# Recognition of a Solitalea CpeT/CpcT protein by a helical minibinder

A phenylalanine on a helix of the target offers its aromatic ring amid polar and charged neighbors. The target is a CpeT/CpcT family (DUF1001) protein from Solitalea, and the site extends from this helix across strands and loops. Its partner is a 68-residue minibinder with two helices joined by a loop.

Target sequence: MKKLIVVVLLIMSVNASYAQKLSKELKQLKENLSGRFTNEDQARFNPSYKPQSFIMKQILLENPDGLWMYGELASVDSVKFPKKQFIWHFQQVDQNRFAAQIFQLNDPKSFVNDWQKKIPLQGITEAMMVKELCPLYLVRKTMIEFTGATREKFCRPVKDGKIAYKTIELYSSESTLMYWERGYNASDKLVDGPEQAGDIFRKIEQFK

Starting binder: MKKLSKKEKEEIMKIAYSLFENFMKFHRKNFERIWSDDDDDWPYSHAAKAMRAFVKLQKILDKLEKRR

Co-folded model of the target and the binder:
């Protein structure tokens, strides 16, 4: 009887630890990215940038294989009608290095504005997500700061027609996200995204 | 502590955005070496340091802003 109780307690401990286990570093990345952000100051000072809302919130809290975040990108005037919906999955490689994968939703319409829920995307399964061929590599530079980038031409969106590959660069702190996405054609000519610097998003609302 | 007007803060931030945007334009693909063991810290360290300085400046100006 006591041995059975110990085995049950060990099984429960493993499951609980597995379900709640983000490393300290991934927890900091979650805290940095969780929230609502805007680049309105940037867009006001440089009209070549469009004023946008960027929103991210943790999902799949029971999944033991890293940090999952759901995000929406919209015009600041149309937050309820996002231009993009996406999922980022972060996995820690070592103390300071992280790999990220980007996923799209098969049926994004059923999840519009789900960031308003305490736990977005309840009931989502892997069959409902499509992995983009766009590996992203992050490094923790300080206790709170992360940088990230794609490598060479390896970020290749599945179907855009005009874009042969993308580059992505990012910087994340507790209050700020710089996100620089550019698209290039097969002749290495910039055809999408800002030439100078990425969008500089300031956090205006922190999620729990 | 001397406080800034809203207009002074806006002028300083406009300059800061312009400097940062032009700095990033002249850099090579600084972030591509992000997982490198290379002791040469320059490509990605300078981009990160520039962004950190930009964030710190903004926080300082927010604190110094006059509320009128």

The binder's first helix lies against that phenylalanine, target Phe45, and reaches target Trp180 and Gln196. Its second helix covers target Tyr171 and Met178 and forms salt bridges with target Glu145 and Arg202.

All structures and effects here come from prediction and interface scoring, without experimental confirmation. Each mutant of the binder is compared with the baseline, the best design so far.

## Tyr44→Asn and Arg52→Tyr

This mutant is about level with the starting design by the score and is not kept. In the second helix, neither residue at binder position 44 holds a steady contact. Binder Tyr52 still rests against target Glu145 but cannot form arginine's salt bridge, which suggests that this charge pair is dispensable.

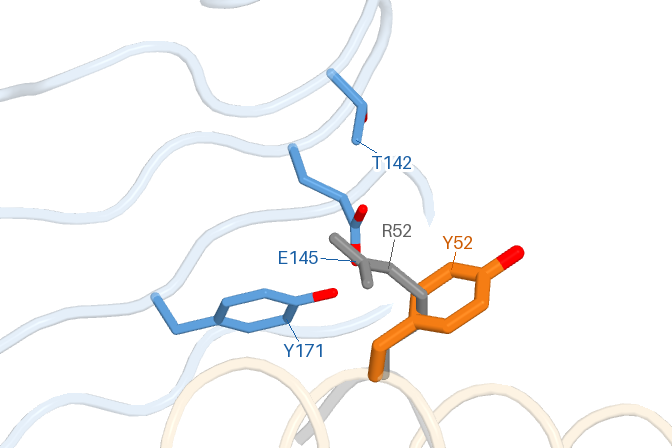
Arg52→Tyr, with the old side chain in gray, the new one in orange, and target Thr142, Glu145 and Tyr171 in blue. Throughout, dashed lines are the polar contacts of just the one model drawn; the text goes by what most predictions agree on, which may be fewer bonds.

## Arg28→Ser and Ser45→Asp

The pair is computed to be favorable and enters the baseline. Neither original residue engages the target steadily. Now Ser28, in the binder's first helix, meets target Trp180, while Asp45, in the second, forms a salt bridge with target Lys141. Binder Lys25 also pairs with target Glu195. Closer fit and complementary charge may both contribute.

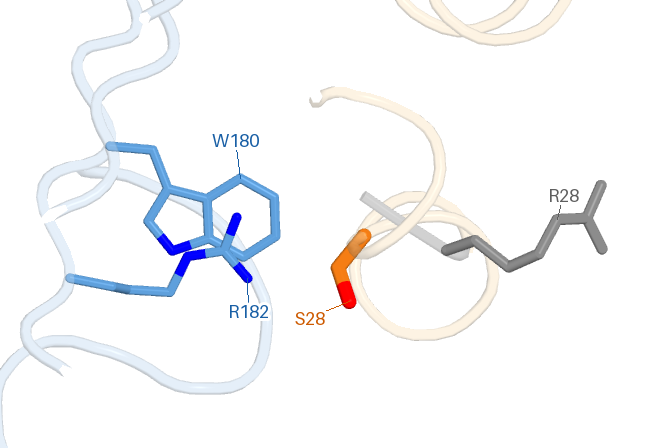
Arg28→Ser beside target Trp180 and Arg182, with the old binder laid onto the new pose.

## Tyr44→Asn and Asp45→Gly

By the score, this mutant is inferior. Binder position 44 loses the contact with target Ala149 that it has in the current baseline, and position 45 loses its bridge to target Lys141. Glycine may also loosen the second helix.

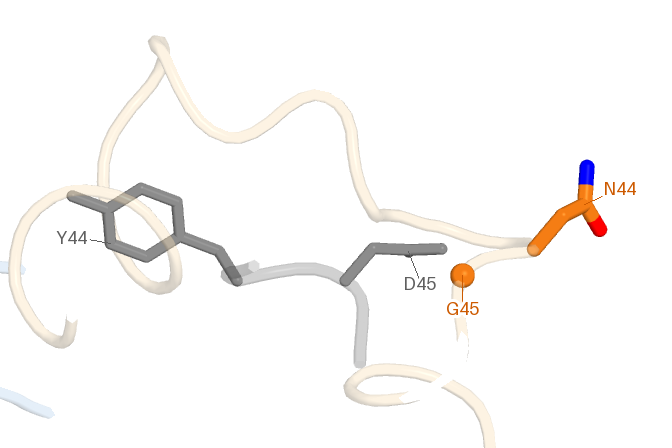
Tyr44→Asn and Asp45→Gly, with the old binder superposed on the new pose and no target residue near enough to draw.

## Glu10→Phe and Glu21→Ala

These mutations are computed to be strongly unfavorable. In the first helix, binder Phe10 touches target Arg44 and Phe45 but gives up the salt bridge to the arginine. Binder Glu21 hydrogen-bonds to target Gln42 and Asn46, whereas alanine has no polar side chain and only grazes target Gln196 and Ala197. Either polar loss could matter.

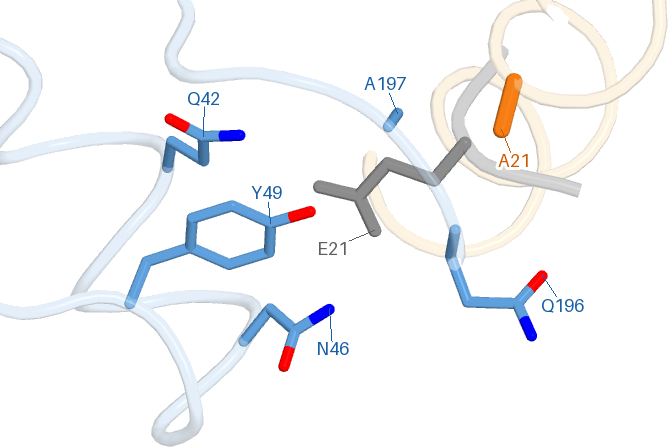
Glu21→Ala among target Gln42, Asn46, Tyr49, Gln196 and Ala197.

## Glu21→Val and Met24→Val

The double valine mutant is far inferior by the score. The prediction cannot place it reliably, so its contacts are unknown. It removes both the carboxylate of binder Glu21 and the long Met24 side chain that lies against target Trp180 and Ala197. Branched valines may also weaken the first helix.

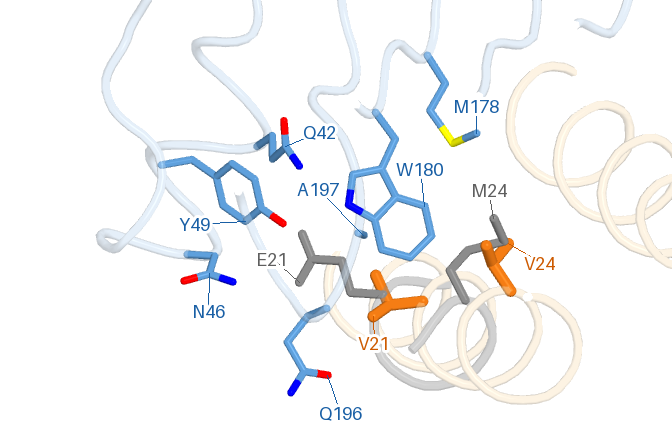
Glu21→Val and Met24→Val, with target residues including Gln42, Asn46, Trp180 and Ala197.

## Lys25→His and Trp35→Gly

This mutant is superior by the score and becomes the baseline. Binder His25 keeps the backbone hydrogen bond to target Gln196 but loses the salt bridge to target Glu195. In the binder's loop, Gly35 abandons tryptophan's broad contact with target residues such as Arg97, Phe98 and Tyr137.

The pose shifts: binder Lys29 takes over the bridge to Glu195, and binder Asn22 hydrogen-bonds to Gln196. Releasing the loop may let the helices settle better, although the two mutations' effects cannot be separated.

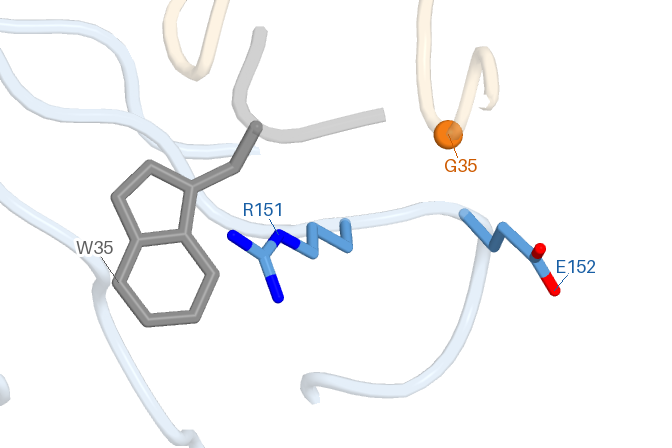
Trp35→Gly near target Arg151 and Glu152, with the old binder overlaid on the new pose.

## Glu21→Val and His25→Tyr

The combination is computed to be highly unfavorable. Binder Tyr25 preserves histidine's contacts, but Val21 merely leans on target Gln196, without the hydrogen bonds to target Gln42 and Asn46. Binder Asn22 also loses its bond to Gln196. The missing polar contacts seem the likeliest cause.

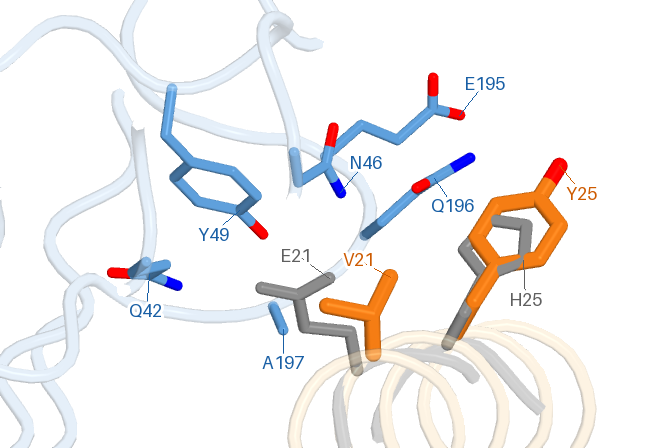
Glu21→Val and His25→Tyr, with target residues including Gln42, Asn46, Glu195 and Gln196.

## Ile34→Leu and Asp62→Pro

The score rates this mutant inferior. Binder loop position 34 has little contact to lose. In the second helix, Pro62 removes a salt bridge to target Arg202, and binder Gln58 loses its hydrogen bond to the same arginine. Proline lacks a backbone amide hydrogen and may also distort the helix.

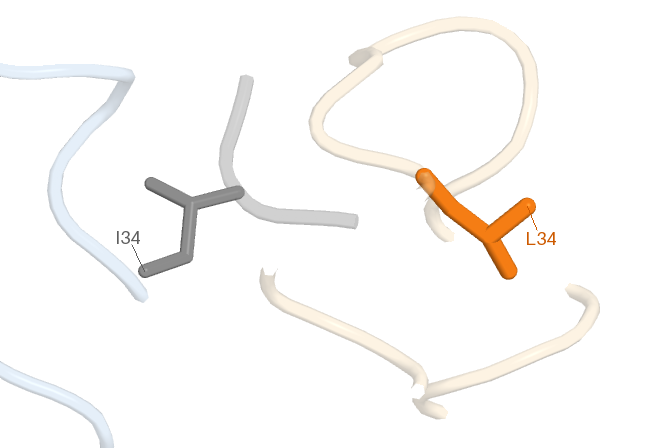
Ile34→Leu, with the old binder laid onto the new pose and no target residue within drawing distance.

## Glu21→Arg and Asp45→His

Together these mutations are computed to be very unfavorable. Binder Arg21 hydrogen-bonds to target Gln196 instead of Gln42 and Asn46. Binder His45 still reaches target Lys141, but a hydrogen bond replaces the salt bridge. The new bonds appear to be poor substitutes for those of the carboxylates.

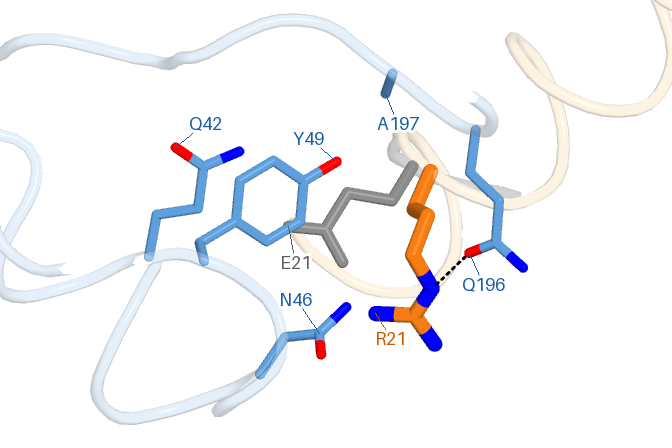
Glu21→Arg with target Gln42, Asn46, Tyr49, Gln196 and Ala197.

## Glu10→Asp and Tyr17→Glu

By the score, the mutant is greatly inferior, and no dependable binding arrangement emerges. In the baseline, Glu10 pairs with target Arg44, and Tyr17, also in the first helix, nestles among target Asp41, Gln42, Phe45 and Ile200. Trading that ring for a charge near acidic and hydrophobic residues is plausibly costly.

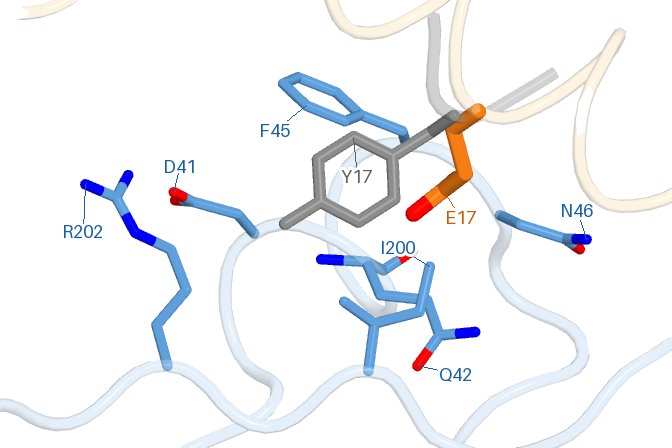
Tyr17→Glu, with target residues including Asp41, Gln42, Phe45 and Ile200.

## Trp42→Glu and Met51→Tyr

This pair is computed to be unfavorable. Binder loop position 42 has no stable contact before or after. Tyr51, in the binder's second helix, lies on target Tyr171 and Met178 just as methionine does. The pose shifts and binder Glu21 loses contact with target Tyr49 and Gln196, but the contacts give no clear cause.

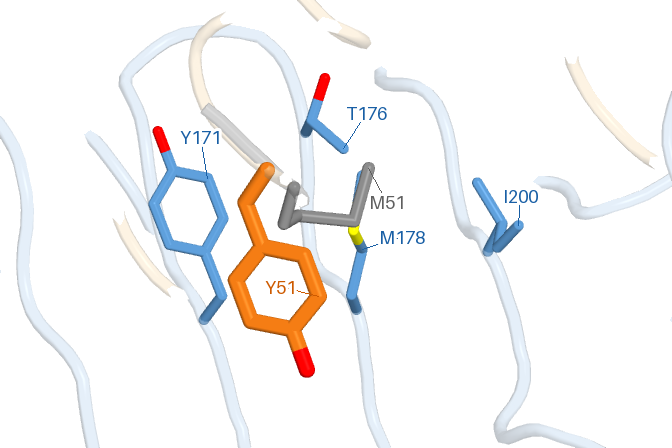
Met51→Tyr beside target Tyr171, Thr176, Met178 and Ile200.

## Glu21→Asn and Arg52→Lys

The result is inferior by the score. Binder Lys52 conserves the salt bridge with target Glu145. Binder Asn21, shorter than glutamate and neutral, bonds to target Tyr49 rather than Gln42 and Asn46, suggesting that polarity alone is insufficient here.

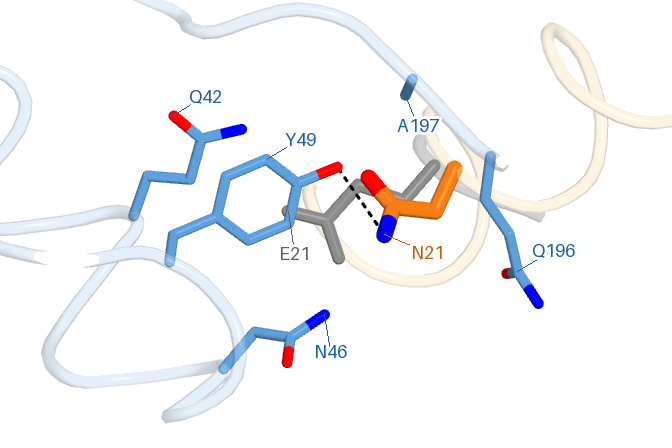
Glu21→Asn amid target Gln42, Asn46, Tyr49, Gln196 and Ala197.

## His25→Thr and Trp42→Asn

These mutations are computed to be roughly neutral, so the baseline stands. Binder position 42 remains without a steady partner. Binder Thr25 loses contact with target Glu195 but retains the main-chain hydrogen bond to target Gln196, an interaction that needs no particular side chain.

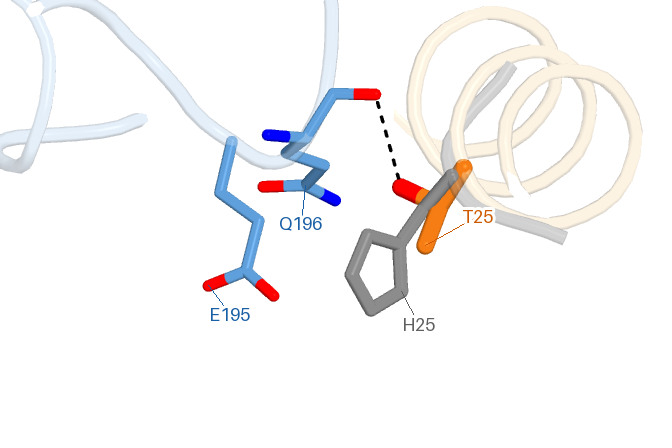
His25→Thr next to target Glu195 and Gln196.

## Glu10→Asp and Asp62→Glu

Exchanging these acids leaves the score about unchanged, and the mutant is set aside. Binder Asp10 still bridges to target Arg44 and touches target Phe45, while avoiding glutamate's close approach to target Asp41. Binder Glu62 keeps the bridge to target Arg202. Both arginines seem to accept either chain length.

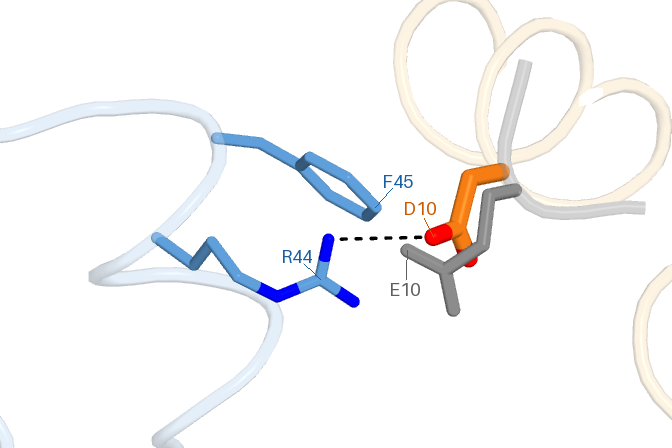
Glu10→Asp beside target Arg44 and Phe45.

## Glu21→Lys and Phe54→Met

The computed effect is unfavorable. Binder Lys21 lies along target Gln196 and Ala197 without glutamate's hydrogen bonds. In the second helix, binder Met54 only brushes target Ile200, where phenylalanine makes firmer contact. Polar and hydrophobic losses may share the cost.

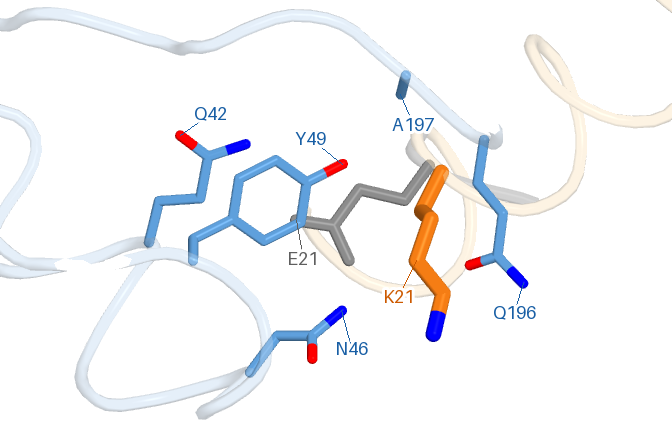
Glu21→Lys with target Gln42, Asn46, Tyr49, Gln196 and Ala197.

## Phe20→Met and Lys29→Glu

This mutant is comparable to the baseline by the score and is not adopted. In the first helix, binder Met20 keeps contact with target Ile200 but leaves target Met178, and binder Met24 now reaches both, perhaps compensating. Binder Glu29 gives up lysine's bridge to target Glu195, apparently at little cost.

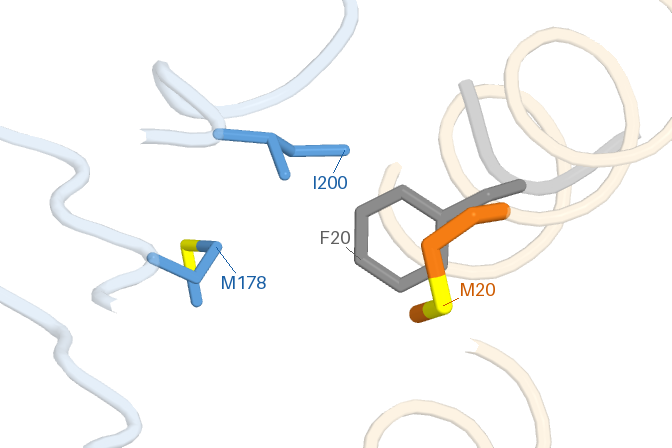
Phe20→Met near target Met178 and Ile200.

## Glu10→Asp and Met51→Phe

The mutant is superior by the score, and both mutations are kept. Binder Asp10 again holds target Arg44 while staying clear of target Asp41. Binder Phe51 retains methionine's contacts with target Tyr171 and Met178 and adds Ser172, Ser173 and Thr176. Because Glu10→Asp is neutral alongside Asp62→Glu, this broader packing is the likelier explanation, though no mutant isolates it.

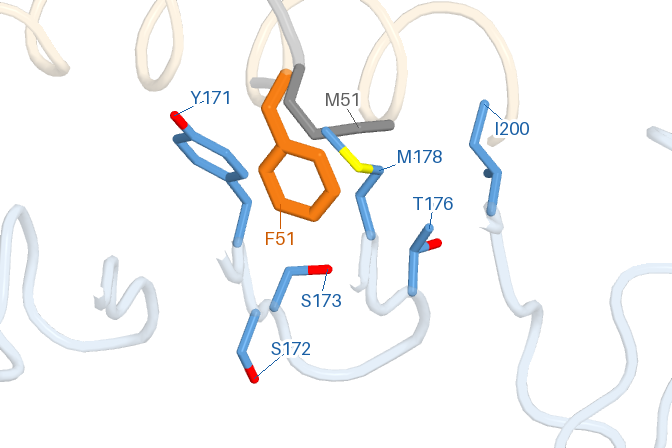
Met51→Phe among target Tyr171, Ser172, Ser173, Thr176, Met178 and Ile200.

## The resulting design

The best design carries Glu10→Asp, Lys25→His, Arg28→Ser, Trp35→Gly, Ser45→Asp and Met51→Phe. It is far superior to the start by the score, and its interface is predicted with confidence.

Final binder: MKKLSKKEKDEIMKIAYSLFENFMHFHSKNFERIGSDDDDDWPYDHAAKAFRAFVKLQKILDKLEKRR

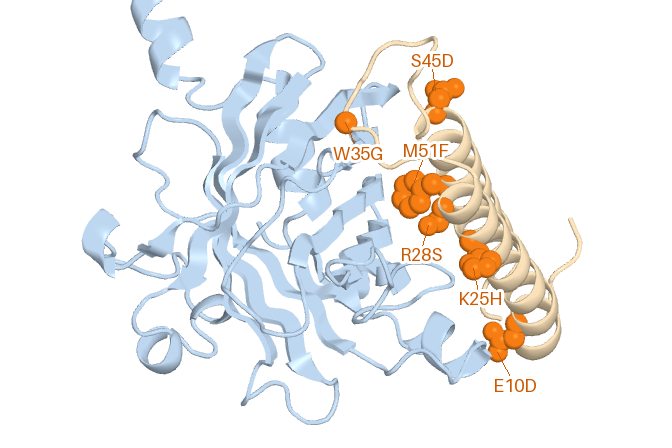
The whole final complex, with the target in pale blue, the binder in pale orange, and side chains that differ from the start as orange spheres.

## What the target asks of a binder

The predictions favor a hydrophobic face spanning both helices. Binder Tyr17 covers target Phe45, Phe20 and Phe54 meet target Ile200, and Met24 lies on target Trp180, with the small Ser28 alongside. Against target Tyr171 and Met178, binder position 51 appears to suit phenylalanine. The tyrosine mutant fares worse, so an aromatic ring alone is no guarantee.

Among polar residues, the most consistent preference is for binder Glu21, which hydrogen-bonds to target Gln42 and Asn46. Every mutant that replaces it is computed to be unfavorable, although each carries a second mutation. The predictions also favor acids at binder positions 10, 45 and 62, facing target Arg44, Lys141 and Arg202, and retain a backbone hydrogen bond from position 25 to target Gln196. The binder's salt bridges at positions 29 and 52 and its loop tryptophan at 35 seem expendable.

On this computed evidence, a design should avoid replacing Glu21, putting a charge at position 17, reducing the packing at positions 24 and 54, or exchanging the second helix's bridging acids for glycine or proline.